The starting design was a 79-residue minibinder set against a DUF4296 domain-containing protein from Arenibacter, possibly a single domain of it. All structures and binding effects described here came from computation, not measurement.

Target: MKKYLVAFSMVFMFSCGQKKVIEKPANLIPEKEMSDILYDVAILNAAKAINTSILQEQEIDPMAYIYAKYEIDSLQFVKSDAYYASIPLIYENIYTSVETRLVEAQKVIDDEKLKKKEEDSNKSKESLKKATNK

Starting design: MFIIFLLFQHPEMMEFFRENPEEMEEFLERDEEIEEEARRRAEEGGGGDDDDADNIIRYLRSLLSLFLSTFRRYRAARR

The two are predicted to dock like this:
Amino acid sequence: MKKYLVAFSMVFMFSCGQKKVIEKPANLIPEKEMSDILYDVAILNAAKAINTSILQEQEIDPMAYIYAKYEIDSLQFVKSDAYYASIPLIYENIYTSVETRLVEAQKVIDDEKLKKKEEDSNKSKESLKKATNK
Amino acid sequence: MFIIFLLFQHPEMMEFFRENPEEMEEFLERDEEIEEEARRRAEEGGGGDDDDADNIIRYLRSLLSLFLSTFRRYRAARR
């Protein structure tokens, strides 16, 4: 039931925004920067959806933060997104780039966890040596 | 919610689901599993920043993998 309500709402919103012929905006966000923006959008929306305590405490508006970070406005973003979405191969490449960055981010997290285990082991050995030398 | 936002940008993909309802059912079932796994990890993880970042990245990787694999099947079917 809930799945059909969400899907139905999305179809209704498509009916409101039918124009598929999208001219390239004069201030088009470059494809690389668009990928960076969409990566940040994905991260912040996922953090909000998973209910992380940091975002709840600070009451962050994700899109306002993103617009300030990249020095863009909502009209520029919406027009750029609509343009890229009208070219399916480019849109797929943008989201493939976002996925690649997520794979790289996972590797960084995994590597840092391994590094912390090694540092914690070394600190334990150093603390034992300090206590012995005292 | 994030994956539905992506579908919103591609009306041809919604037509693919209309023509292939079993693909839509599998897609929604997998999305629900991904959402539930993310919630379970958040409840089990104890709320550390590193654990939150890991959960977010795994959640998004799963969602984008689902979207991109489905989108590629749609594109292949349309050739």
């Amino acid at each position: 039931m809930k799945k059909y309500l969400v899907a139905f709402s999305m179809v209704f919103m498509f009916s409101c925004g039918q124009k598929k012929v999208i001219e390239k905006p004069a201030n088009l966000i470059p494809e690389k920067e668009m990928s960076d923006i969409l990566y940040d959008v994905a991260i912040l929306n996922a953090a909000k959806a998973i209910n992380t305590s940091i975002l709840q405490e600070q009451e962050i508006d994700p899109m306002a933060y993103i617009y300030a970070k990249y020095e863009i406005d909502s009209l520029q973003f919406v027009k750029s997104d609509a343009y890229y979405a009208s070219i399916p191969l480019i849109y797929e490449n943008i989201y493939t780039s976002v996925e690649t960055r997520l794979v790289e981010a996972q590797k960084v997290i995994d590597d840092e966890k391994l590094k912390k285990k090694e540092e914690d082991s070394n600190k334990s050995k150093e603390s034992l040596k300090k206590a012995t030398n005292k | 919610m994030f994956i539905i936002f992506l579908l919103f940008q591609h009306p041809e993909m919604m037509e693919f689901f209309r023509e292939n309802p079993e693909e839509m059912e599998e897609f929604l079932e997998r999305d629900e599993e991904i959402e539930e796994e993310a919630r379970r990890r958040a409840e089990e993880g104890g709320g550390g920043d590193d654990d939150d970042a890991d959960n977010i990245i795994r959640y998004l990787r799963s969602l984008l993998s689902l979207f991109l694999s489905t989108f590629r099947r749609y594109r292949a079917a349309r050739r």

The binder's fourth helix made most of the interface. Its I56, I57, Y59, L60, L64, L68 and F71 lay against target helices spanning A42 to I50 and P88 to Q106, with R58 and R61 packing alongside. At one end, binder D50 and D54 paired with target lysines; at the other, binder R72 paired with target E92. Helix 1 added contacts with target M10, F14, A42 and Y95.

The first step, R61→Q in the middle of helix 4, weakened predicted binding. Arginine had packed against target L102 and V103, whereas glutamine reached only V103. The longer side chain probably covered this nonpolar patch more fully.

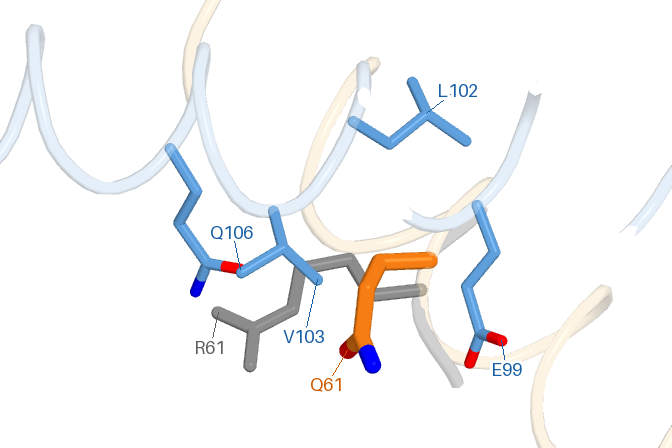
R61→Q near target E99, L102, V103 and Q106, with the old side chain in gray, the new one in orange and target residues in blue. Each close-up shows one of several predicted models, with close polar atoms joined by dashes; the text follows the consensus of the predictions, so the two can differ.

With F8→E in helix 1, the design ranked about the same. The ring had rested on target M10 and F14, and glutamate found no lasting partner, which suggested that this hydrophobic contact contributed little. The starting design remained the running best.

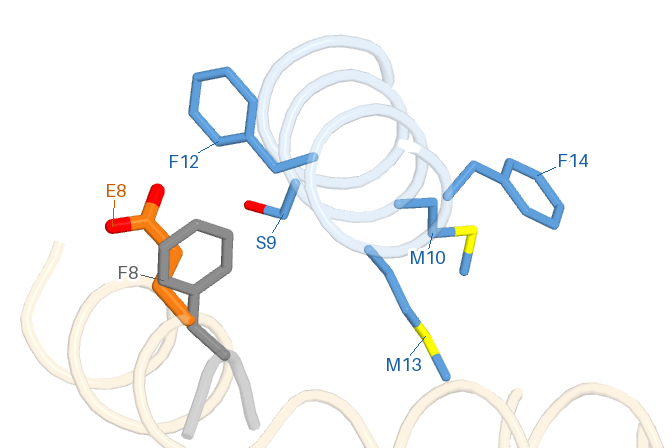
F8→E beside target S9, M10, F12, M13 and F14.

Next door, L7→F ranked better and became the running best. Leucine had only grazed target F14, phenylalanine made no persistent target contact, and binder F8 came away from M10 and F14. The contacts did not explain the gain.

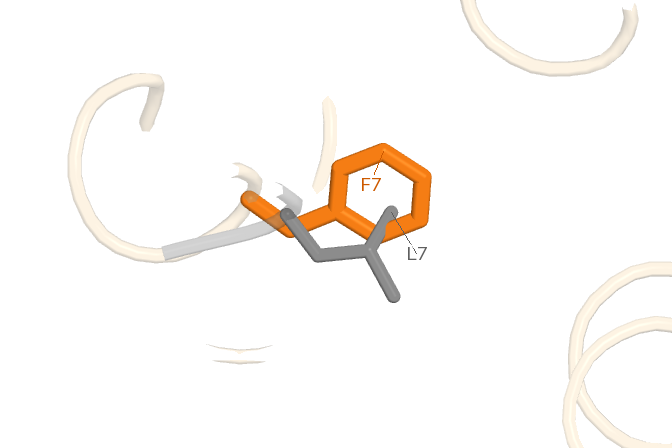
L7→F, with no target residue near enough to be drawn.

R72→L, toward the end of helix 4, made predicted binding far weaker. Arginine had packed against target E92, formed a salt bridge with it and hydrogen-bonded to T96. Leucine, which can form neither bond, merely brushed E92, and binder L68 also lost its packing on target Y95.

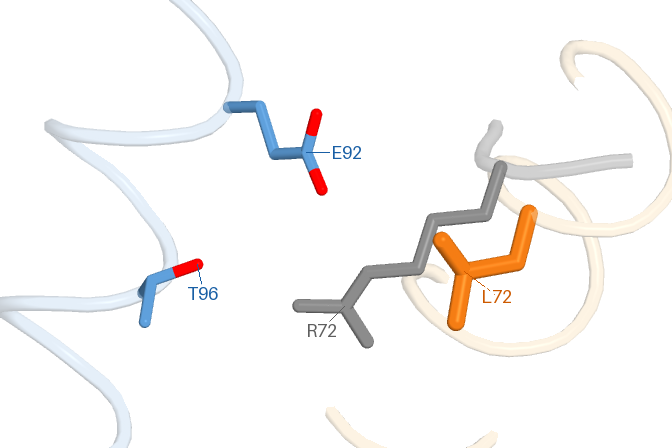
R72→L with target E92 and T96.

At the same position, R72→Y ranked worse. Tyrosine packed against target E92 and hydrogen-bonded to it, but the salt bridge and the bond to T96 were gone. New contacts elsewhere, binder F8 on target M10 and salt bridges from binder D31 and E35 to target K3, did not compensate. A neutral hydrogen-bond donor apparently replaced only part of what arginine supplied.

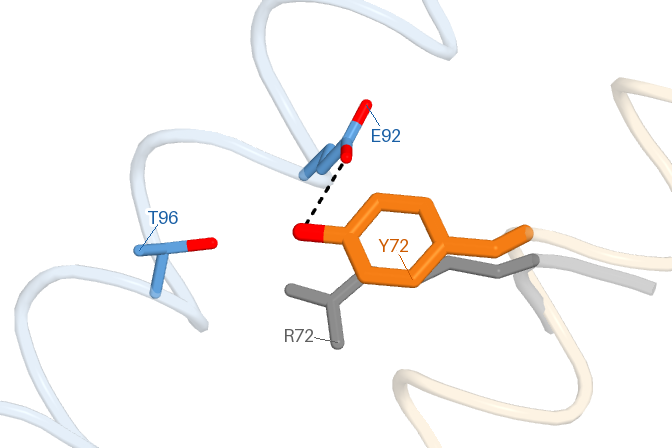
R72→Y with target E92 and T96.

Predicted binding was weaker after D54→W, early in helix 4. Aspartate had hydrogen-bonded to target Q106, packed on I109 and formed a salt bridge with K113, although it sat near the like charge of D110. Tryptophan packed on Q106 and I109 and hydrogen-bonded to D110. Binder D51 took up K113, while R58 lost its contact with Q106. The aspartate's own polar bonds seemed to be worth more than added bulk and relief from repulsion.

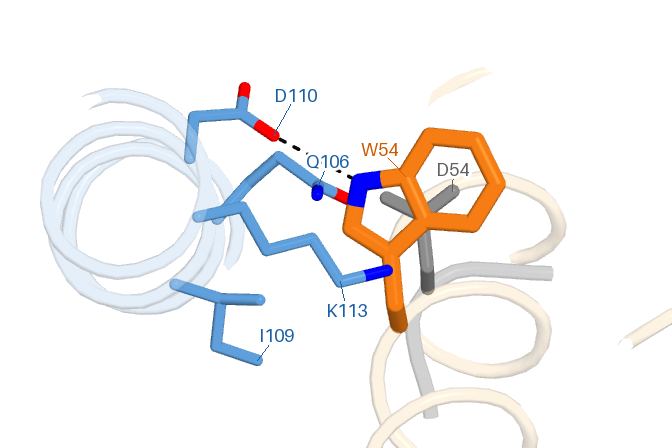
D54→W among target Q106, I109, D110 and K113.

The charge reversal D51→R, near the start of helix 4, left the ranking essentially unchanged. Aspartate had only a glancing contact with target K113 and arginine had no stable one, so little was probably at stake. Binder A38 also slipped off target I50. The mutation was not kept.

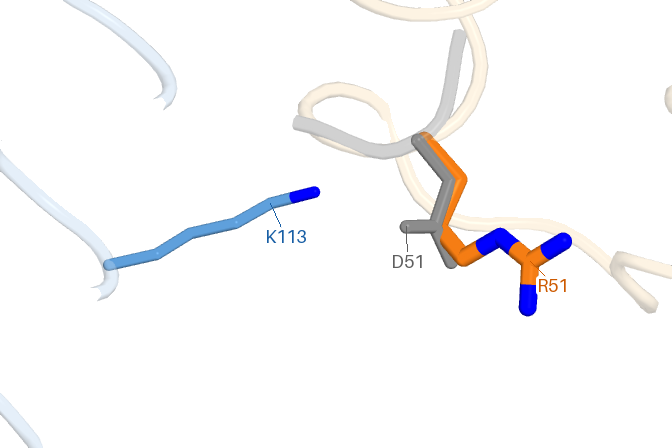
D51→R near target K113.

One residue earlier, D50→L strengthened predicted binding. Aspartate had formed a salt bridge with target K116 but lay close to the negative E112. Leucine instead packed against E112 and K113, whose side chains have nonpolar stems. Nearby, binder D51 gained a salt bridge with K113, D54 packed on that lysine, and I57 reached target I109. Removing the repulsion and seating this end of the helix more closely plausibly outweighed the lost ion pair. The running best now carried L7→F and D50→L.

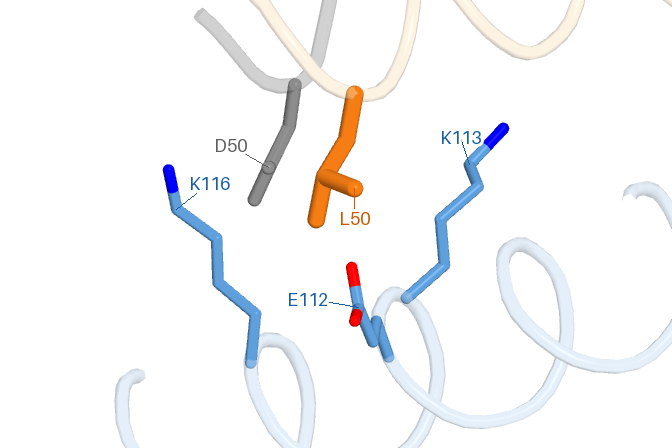
D50→L with target E112, K113 and K116.

D54→P ranked far worse. Proline kept the packing on target I109 but gave up the hydrogen bond to Q106 and all contact with K113. The loss spread along helix 4, as binder L50 left target E112, I57 left I109 and R61 left Q106. Proline lacks a backbone NH, so it may have distorted the helix as well as removing the polar bonds.

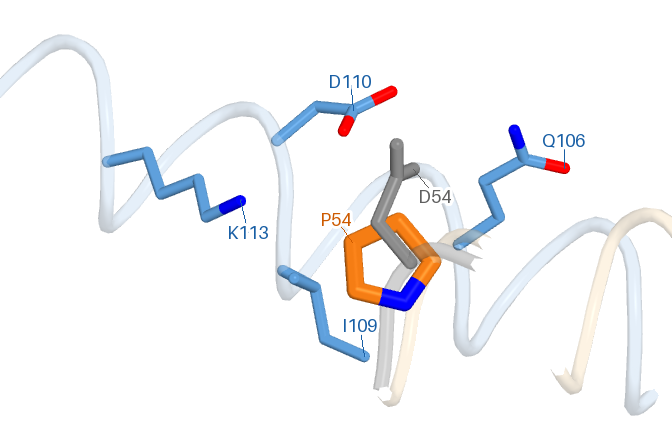
D54→P among target Q106, I109, D110 and K113.

F2→W, at the start of helix 1, made no appreciable difference to predicted binding and was not carried forward. Phenylalanine had packed on target V41, and tryptophan packed on the adjacent A42, apparently an even trade.

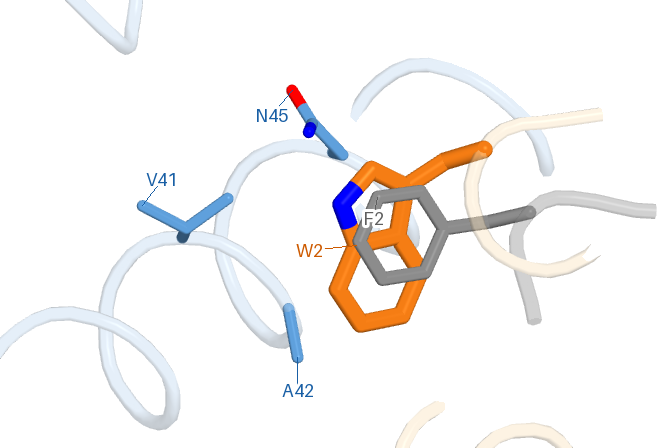
F2→W beside target V41, A42 and N45.

After R61→D, predicted binding was much weaker. In the running best, arginine lay across target L102, V103 and Q106. The short aspartate lost that packing and put a negative charge near target E99, while binder H10, in the loop after helix 1, lost target Y91. Repulsion on top of lost reach could explain why this cost more than glutamine had.

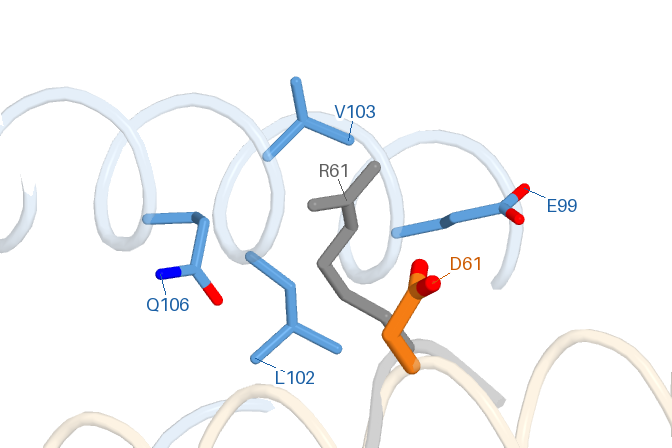
R61→D with target E99, L102, V103 and Q106.

The design carrying D54→A ranked worse. Alanine only skimmed target I109 and K113, with no salt bridge and no hydrogen bond to Q106. Binder R58 also lost its packing on Q106 and its salt bridge with target D110. Since alanine suits helices well, the result pointed to the aspartate's interactions, which neither tryptophan nor proline had reproduced.

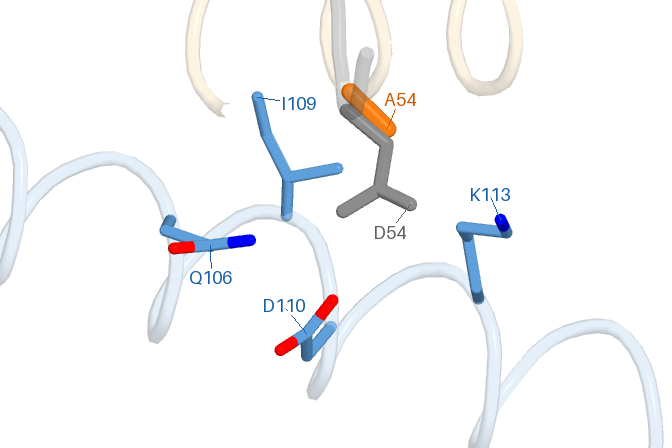
D54→A among target Q106, I109, D110 and K113.

R61→Q, now made on the running best with F7 and L50, again gave weaker predicted binding. Glutamine held target L102 this time but missed V103 and Q106. In both backgrounds it covered only part of the surface that arginine spanned.

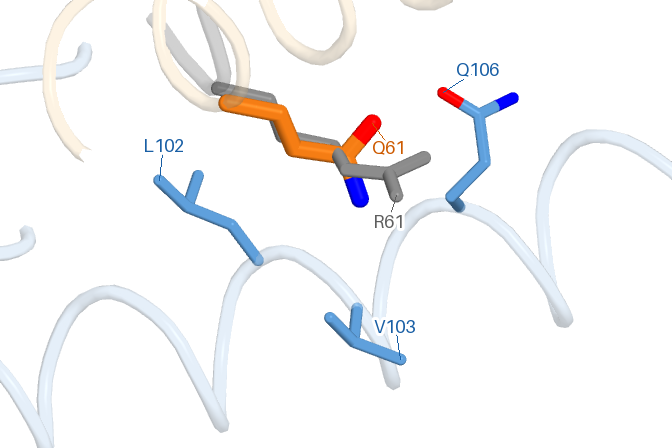
R61→Q with target L102, V103 and Q106.

The ranking hardly moved with Q9→I, at the end of helix 1. Glutamine had no regular target partner; isoleucine lightly touched target Y91, while neighboring binder H10 lost its packing on that ring. The exchange seemed to bring no net benefit, and Q9 stayed.

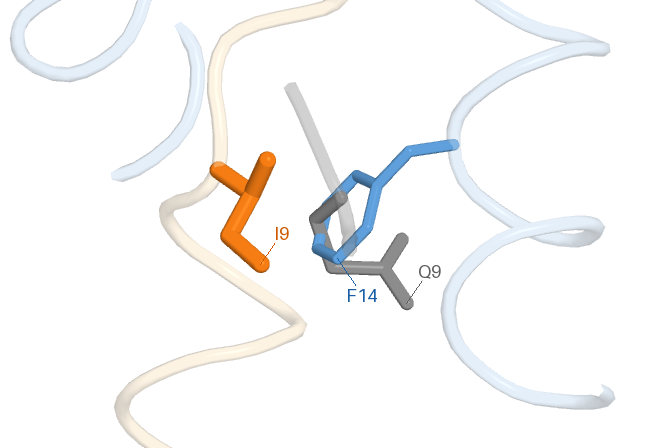
Q9→I near target F14, with the old binder overlaid on the new pose.

D49→N, at the beginning of helix 4, left predicted binding about level. Aspartate had been in marginal contact with target I54, and asparagine engaged nothing consistently. The charge here appeared to matter little, and the running best was retained.

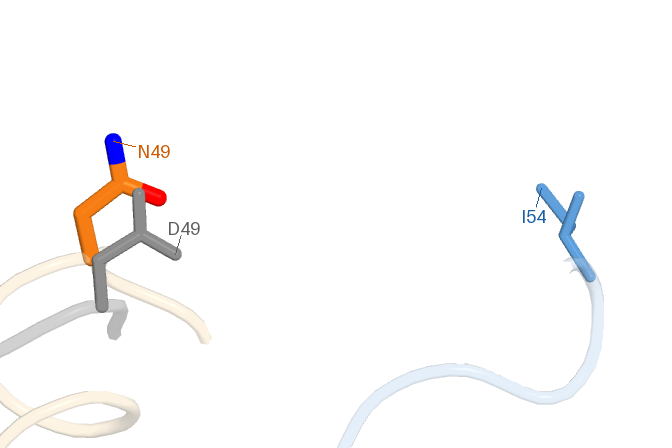
D49→N near target I54.

L64→K, in the middle of helix 4, ranked far worse. Leucine had packed on target V98 and E99; with lysine, the complex could not be modelled reliably, so the new contacts were unknown. Despite the nearby glutamate, a charge in the center of this largely hydrophobic face was probably too costly to bury.

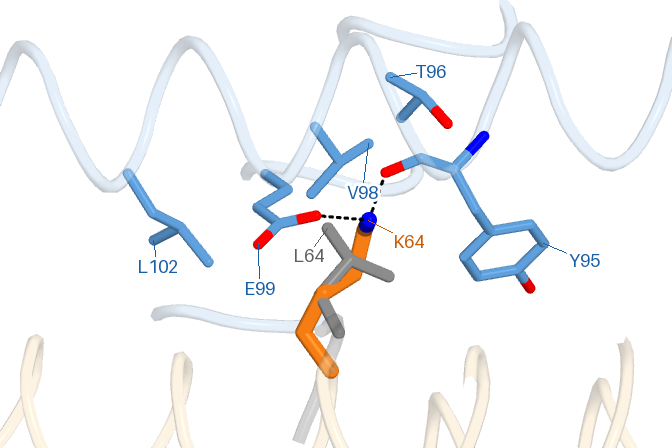
L64→K among target Y95, T96, V98, E99 and L102.

The best design overall carried L7→F and D50→L. It ranked better than the start, and its interface was predicted with confidence.

Final design: MFIIFLFFQHPEMMEFFRENPEEMEEFLERDEEIEEEARRRAEEGGGGDLDDADNIIRYLRSLLSLFLSTFRRYRAARR

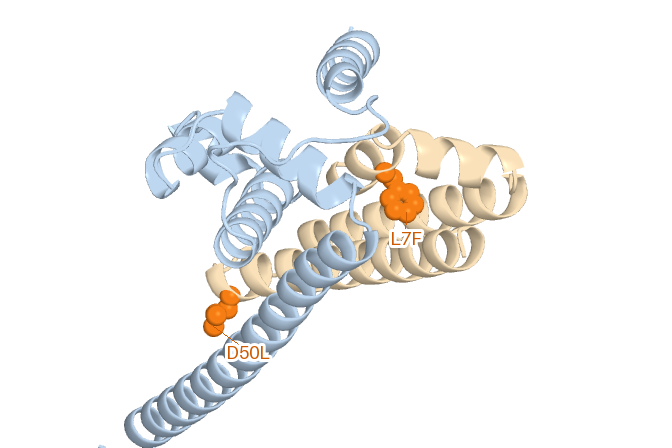
The final complex, with the target in pale blue, the binder in pale orange and the side chains changed from the start as orange spheres.

For this target, the predictions favored a long helix with a hydrophobic center and specific charged partners on either side. Binder position 64 called for a nonpolar side chain against target V98 and E99. Binder I56, I57, Y59, L60, F67, L68 and F71 completed that face in the model, though none was mutated. Position 61 did best with arginine, long enough to span target L102, V103 and Q106. Position 72 favored arginine for target E92 and T96, and position 54 favored aspartate for Q106 and K113, even with D110 close by. At position 50, leucine against target E112 and K113 was preferred to aspartate.

The changes to avoid, by these predictions, were a charge at binder position 64, a shorter or acidic residue at 61, a neutral one at 72, and loss of the aspartate at 54, especially to proline. Peripheral positions 2, 8, 9, 49 and 51 tolerated the mutations tried without gaining from them, and phenylalanine at 7 was favored for reasons the contacts did not reveal.